# A nanobody against chloroplastic RSH1

Target, the putative GTP diphosphokinase RSH1 of Pentapetalae, possibly a single domain of it: MSSREFVDTITRDLLGSRVFVFTPGGEIKHLPKGATVIDYAYMIHTEIGNKMVAAKVNGNLVSPLHVLANAEVVEIITYNIVY

Starting binder, a 126-residue nanobody: QVQLQESGGGLVQAGGSLRLSCAASGNISNIVGMGWYRQAPGKERELVASITSVGITNYADSVKGRFTISRDNAKNTVYLQMNSLKPEDTAVYYCAADKLILLGDDPLFFERKRYWGQGTQVTVSS

Predicted structure:
């Protein structure tokens, strides 16, 4: 197996390991499997990740380290603005 | 407390490349993101690139396509590969790590603390 074939195999596996979630407005967002709520906040924008004070998943408050599952509705609450 | 050790800065000609490294040590539990910021004389410190433990990245528009951030989780080290350097990239580059401090089991009770490295000078000559 060549080094390039090895890299291609690993890349394919990583691309197959995704989770999708919804914003409160219904927009779909994709993240790596294992991503947490705080990872989601940083994916939206670094400033949102830095300013997050709370999060809701399907309407329930969750830890910033909550691991995301498919089809969850994720709401990031920052100082003065909900995302 | 978290200690951040930068390396890899220096003087390079325009069009050249540098690779910055930042190793985190100390109490590194719950580091949720690491990244690079830069500050040129007379300017505010600005985000260059950031990466989470699961590999989600962000880049400033001015460096997209030229810089690549990566992370070695086993070594708790982040790297910034800087290609096609321009004189405008001249700045002190600072490593930052963001740590969550959980204040119990209640999801509303956490604090966020950012740790900074001492900075490394990058100078791009024309």
């Amino acid at each position: 197996m060549s080094s390039r074939e090895f890299v291609d195999t690993i890349t394919r596996d990583l691309l197959g390991s995704r989770v999708f979630v919804f914003t409160p407005g219904g927009e779909i967002k994709h993240l790596p499997k294992g991503a947490t709520v705080i990872d989601y906040a940083y994916m939206i924008h670094t400033e949102i990740g830095n300013k997050m004070v709370a999060a809701k998943v399907n309407g329930n408050l969750v830890s910033p380290l909550h691991v995301l599952a498919n089809a969850e509705v994720v709401e990031i609450i920052t100082y003065n603005i909900v995302y | 407390q978290v200690q951040l050790q930068e390396s890899g800065g220096g003087l390079v000609q325009a069009g050249g490349s540098l690779r910055l490294s930042c190793a985190a040590s100390g109490n590194i539990s719950n580091i949720v993101g690491m990244g690079w910021y830069r500050q040129a004389p007379g300017k505010e410190r600005e985000l260059v690139a950031s990466i989470t433990s699961v590999g989600i990245t962000n880049y400033a528009d001015s460096v997209k396509g030229r810089f690549t951030i990566s992370r070695d989780n086993a070594k708790n080290t982040v790297y910034l590969q800087m290609n096609s350097l321009k004189p405008e990239d001249t700045a002190v580059y600072y490593c930052a790590a963001d740590k969550l401090i959980l204040l119990g089991d209640d999801p509303l009770f956490f604090e966020r603390k950012r740790y900074w490295g001492q900075g490394t000078q990058v100078t791009v000559s024309s």

The site has a helical side, where target I38, D39, Y42, M43 and T46 meet the binder's CDR1, CDR2 and nearby framework. CDR3 also reaches target Y42, but mostly covers the stretch from G49 to V53 and the loop from L61 to L65. Numbering is sequential along each chain and follows no antibody scheme. The structures are computed models, so every effect on binding is a prediction too.

## The CDR3 contacts and the start of CDR2

R112->S, within the binder's CDR3, is predicted to disfavor binding. The arginine hydrogen-bonds to the backbone of target G49, N50 and M52 and lies against N50. With serine, the complex cannot be modelled reliably, and I suspect so short a side chain cannot keep up those bonds.

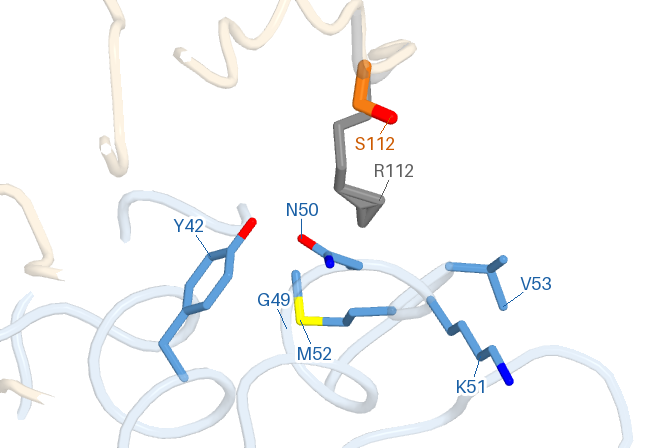
R112->S laid onto the earlier pose near target G49, N50 and M52, with the old side chain gray, the new one orange and target residues blue. Dashes in these pictures mark polar contacts in a single prediction; the discussion ignores those that don't recur across predictions.

With S50->Y applied at the start of CDR2, binding is expected to be maintained. Serine makes a hydrogen bond to target T46, whereas tyrosine rests against both Y42 and T46. This looks like an even trade of a polar bond for aromatic packing, and the working design keeps its serine.

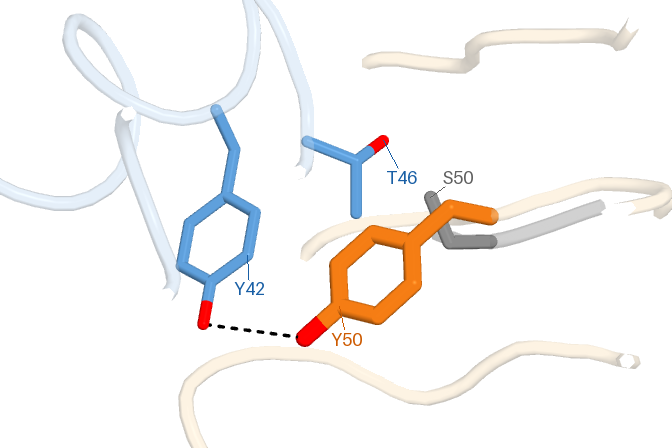
S50->Y beside target Y42 and T46.

For R112->W in CDR3, predicted affinity goes down. No dependable pose emerges to show what replaces the arginine's bonds to the target backbone. A rigid indole with a single donor is probably a poor match for that polar patch.

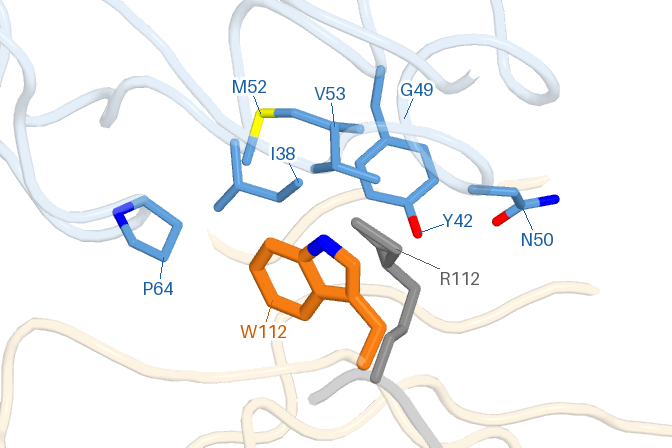
R112->W laid onto the earlier pose, among target Y42, G49, N50 and M52.

What L100->Q in CDR3 does to computed binding is reduce it. Leucine sits against target P64 and L65, both nonpolar, and the glutamine candidate has no well-defined placement. The likely cost is putting an amide where it must shed water and finds little to bond with.

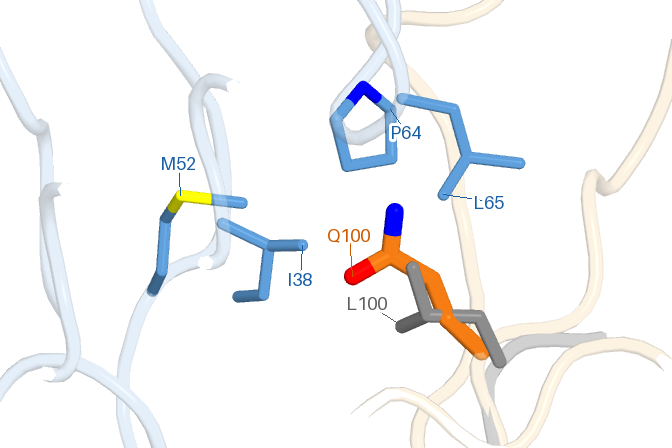
L100->Q laid onto the earlier pose, near target P64 and L65.

The L108->F candidate is modelled to associate about as readily as the working design. This CDR3 leucine touches target L61, and the larger ring reaches V62 as well, but binder P107 loses its contact with target S63. Gain and loss may cancel, and the substitution is not kept.

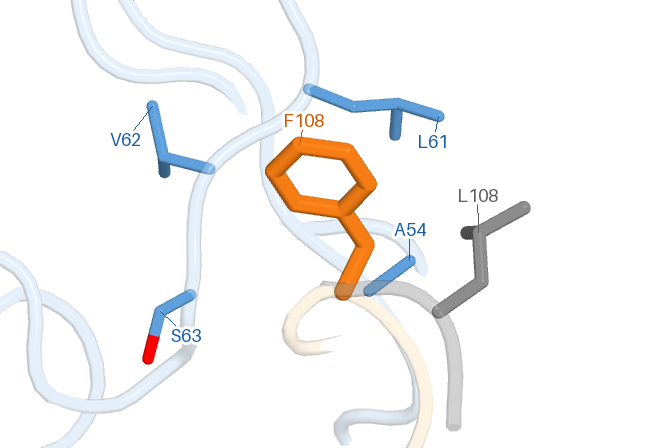
L108->F beside target L61, V62 and S63.

## CDR2 and CDR1 along the target helix

V54->L in CDR2 is predicted to work against binding. Valine fits against target A35 and D39, while the leucine candidate cannot be placed with confidence. Both side chains are hydrophobic, so I would blame the extra length or the different branching.

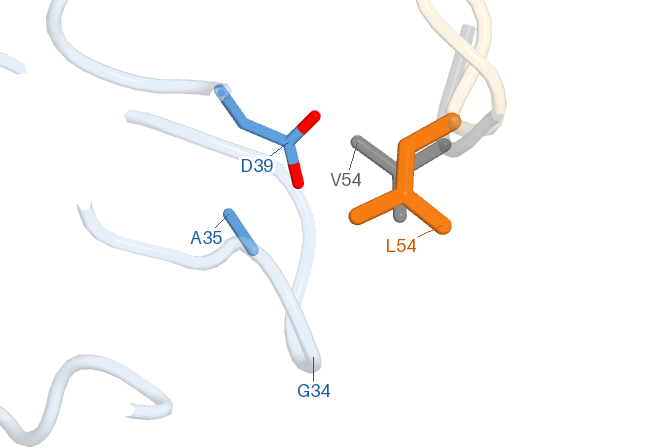
V54->L near target G34, A35 and D39.

With T52->L, also in CDR2, modelled binding is reduced. Threonine does two jobs here, hydrogen-bonding to target D39 and leaning on Y42. The new pose is uncertain, but leucine has no hydroxyl to offer the carboxylate, and its bulk may add to the trouble.

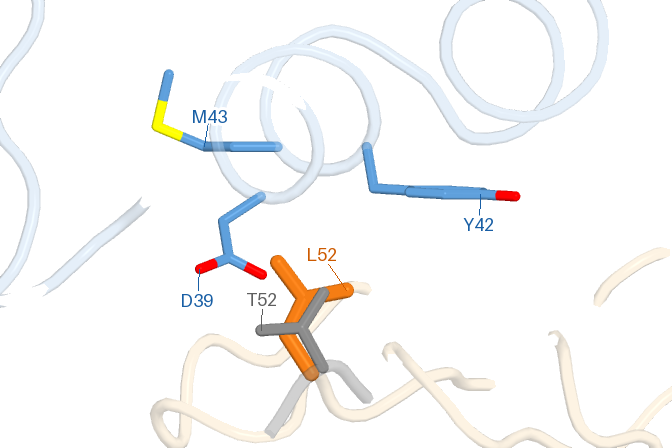
T52->L beside target D39, Y42 and M43.

G33->N in CDR1 sends predicted affinity up. Glycine has no consistent contact with the target, whereas asparagine lies against target Y42. A modest side chain seems to fill unused space beside that ring. This candidate becomes the working design.

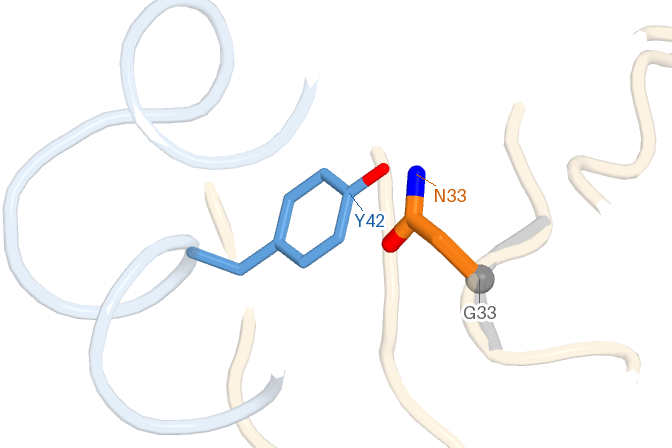
G33->N next to target Y42.

## The target loop and the polar contacts

P107->F in CDR3 does essentially nothing to predicted binding. Proline only grazes target S63 and P64, and phenylalanine does no more. Nearby, binder L102 picks up target P64 while binder L100 lets go of target L65. The ring apparently finds little surface to bury, so proline stays.

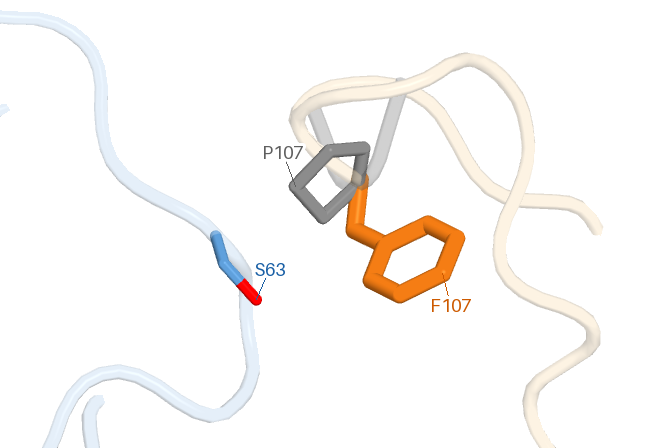
P107->F near target S63.

The candidate combining T52->W and N58->H in CDR2 is modelled to associate far less readily than the working design. The threonine bonds to target D39 and touches Y42, and the asparagine bonds to target T46 and the Y42 backbone. No trustworthy pose remains after the change. Two rings may well disrupt this compact polar network, though I cannot divide the blame between them.

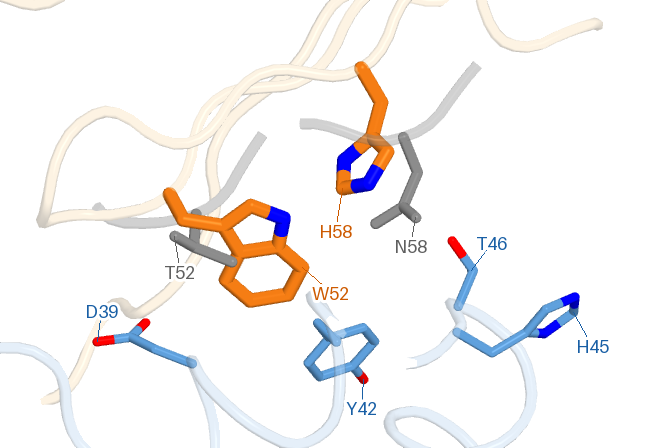
T52->W and N58->H with target D39, Y42, H45 and T46.

R112->K in CDR3 has a neutral influence on predicted binding. In the working design's model, arginine bonds to the backbone of target G49. Lysine bonds to that of N50 instead, and both lie against N50. One flexible donor seems able to stand in for another, and arginine is retained.

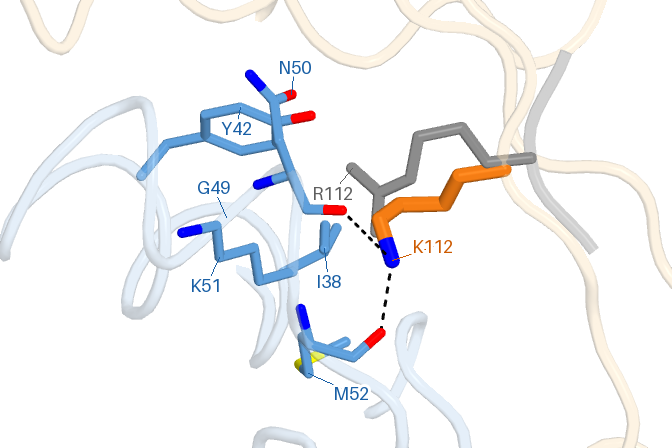
R112->K among target Y42, G49, N50 and M52.

## The edge of CDR2 and the span of CDR3

With S53->R in CDR2 and L108->F in CDR3 applied together, binding is predicted to be enhanced. The contacts do not explain why: binder position 53 only brushes target D39 before and after, and position 108 meets target L61 and V62 either way. Arginine might attract the D39 carboxylate at a distance, but this candidate alone cannot separate the two substitutions. Both enter the working design.

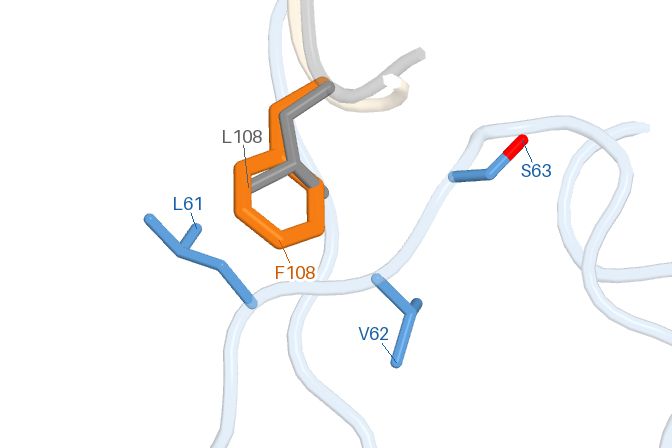
L108->F with target L61, V62 and S63.

For the reversal F108->L, predicted affinity is flat. Leucine covers target L61 and V62 just as phenylalanine does, and binder P107 gains a contact with target S63. Since removing the ring costs so little, R53 is the likelier source of the previous gain. The working design keeps F108.

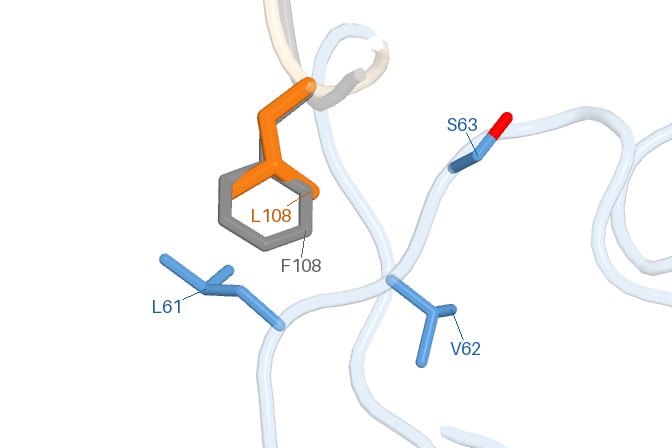
F108->L beside target L61, V62 and S63.

What R112->Y does to computed binding is weaken it. The CDR3 arginine now bonds to target Y42 and to the backbone of G49 and N50. Tyrosine keeps the G49 bond and the packing against N50, and it reaches target I38, but the other two bonds go. Binder I56 also loses touch with target L31. Added nonpolar contact apparently does not pay for the lost polar ones.

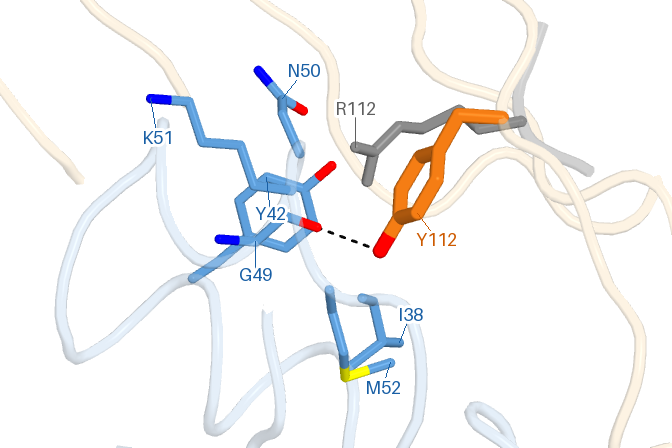
R112->Y among target I38, Y42, G49 and N50.

The R112->N candidate is modelled to associate far more readily than the working design. Asparagine preserves the bonds to target Y42 and the G49 backbone, still lies against N50, and bonds to N50 through its own main chain. Meanwhile binder V32 and D98 close onto target Y42, with D98 adding a hydrogen bond. My reading is that a compact amide satisfies the polar patch while letting its neighbors settle around the tyrosine. Serine may offer too little for this and the aromatics too much bulk, although serine and tryptophan were tested in the starting background. N112 is carried forward.

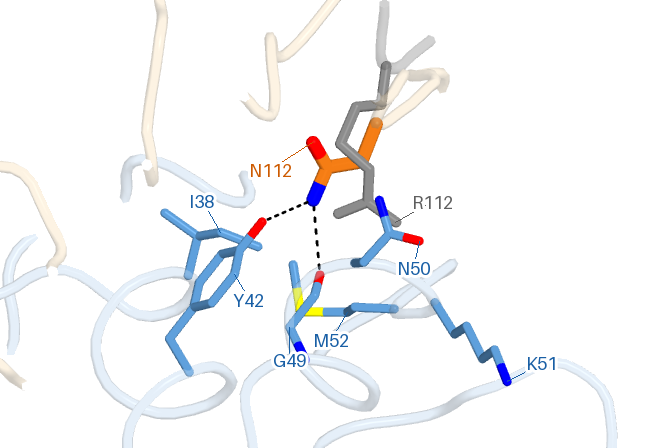
R112->N among target Y42, G49, N50 and M52.

F108->R in CDR3 is predicted to be neutral for binding. Arginine still covers target L61 and V62, presumably with its aliphatic stem, and the contact with target S63 passes to binder P107. Binder N112 loses its main-chain bond to target N50 without evident cost, so that bond alone is unlikely to explain the asparagine's advantage. Phenylalanine stays.

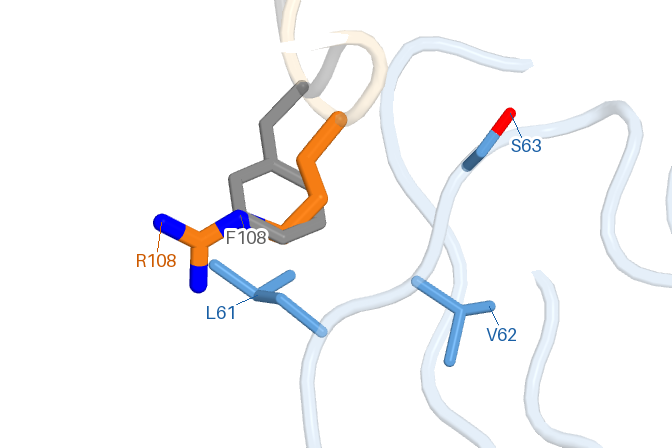
F108->R beside target L61, V62 and S63.

With S50->L in CDR2 and F110->Y in CDR3, expected binding is greatly reduced. Leucine gives up the serine's hydrogen bond and packing with target T46 and touches Y42 instead. Phenylalanine lies across target M52, V53, A54 and P64, whereas tyrosine keeps only the P64 packing and makes a backbone-to-backbone bond with V53.

The surroundings shift too. Binder N33 gains a bond to target Y42, and binder F109 meets target A54 and L61. However, binder V32 and D98 stop packing against target Y42, and binder F108 leaves target S63. Losing the T46 bond could be responsible, as could pushing a hydroxyl into a nonpolar patch, and neither substitution is tested alone. The pair is dropped.

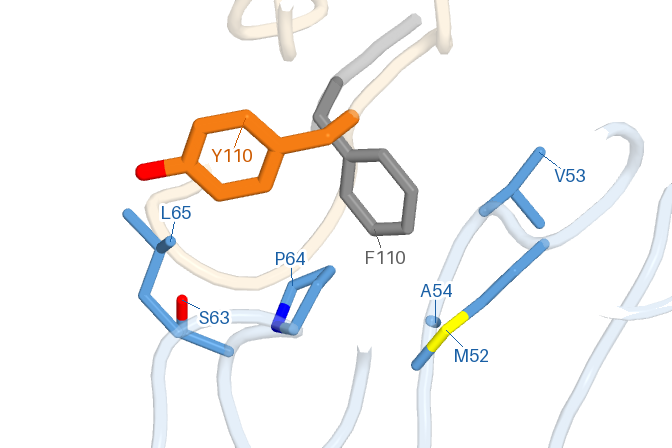
F110->Y near target M52, V53, A54 and P64.

## The whole interface

The best design overall carries G33->N, S53->R, L108->F and R112->N. It is predicted to bind far better than the start, and its interface is modelled with confidence.

Final binder: QVQLQESGGGLVQAGGSLRLSCAASGNISNIVNMGWYRQAPGKERELVASITRVGITNYADSVKGRFTISRDNAKNTVYLQMNSLKPEDTAVYYCAADKLILLGDDPFFFENKRYWGQGTQVTVSS

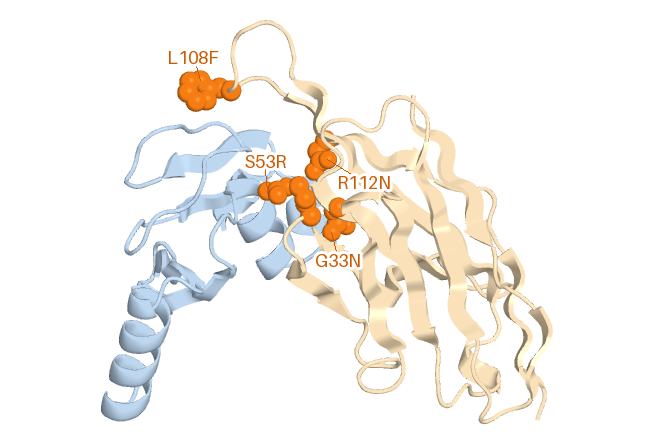
The final complex, with the target pale blue, the binder pale orange and the side chains that differ from the start as orange spheres.

The predictions favor a binder that surrounds target Y42 with compact, mostly polar side chains, here V32, N33, T52, D98 and N112. Binder position 112 does best with a small amide that also reaches target G49 and N50, and it needs no positive charge. Along the helix, binder S50, T52 and N58 supply hydrogen bonds to target D39 and T46, while binder V54 and I56 add aliphatic packing. Arginine at binder position 53 probably helps, though it makes little direct contact.

On the target's nonpolar strand and loop, the models favor leucine at binder position 100, against target P64 and L65, and retain phenylalanine at 110, across target M52, V53, A54 and P64. Binder positions 107 and 108 are more forgiving, with every single substitution tried there leaving predicted binding about the same.

In the binder, the predictions argue against serine or a large aromatic at 112, glutamine at 100, and leucine at 52 or 54. The largest predicted losses come from two pairs, T52->W with N58->H and S50->L with F110->Y, both of which enlarge side chains that already sit closely against the target.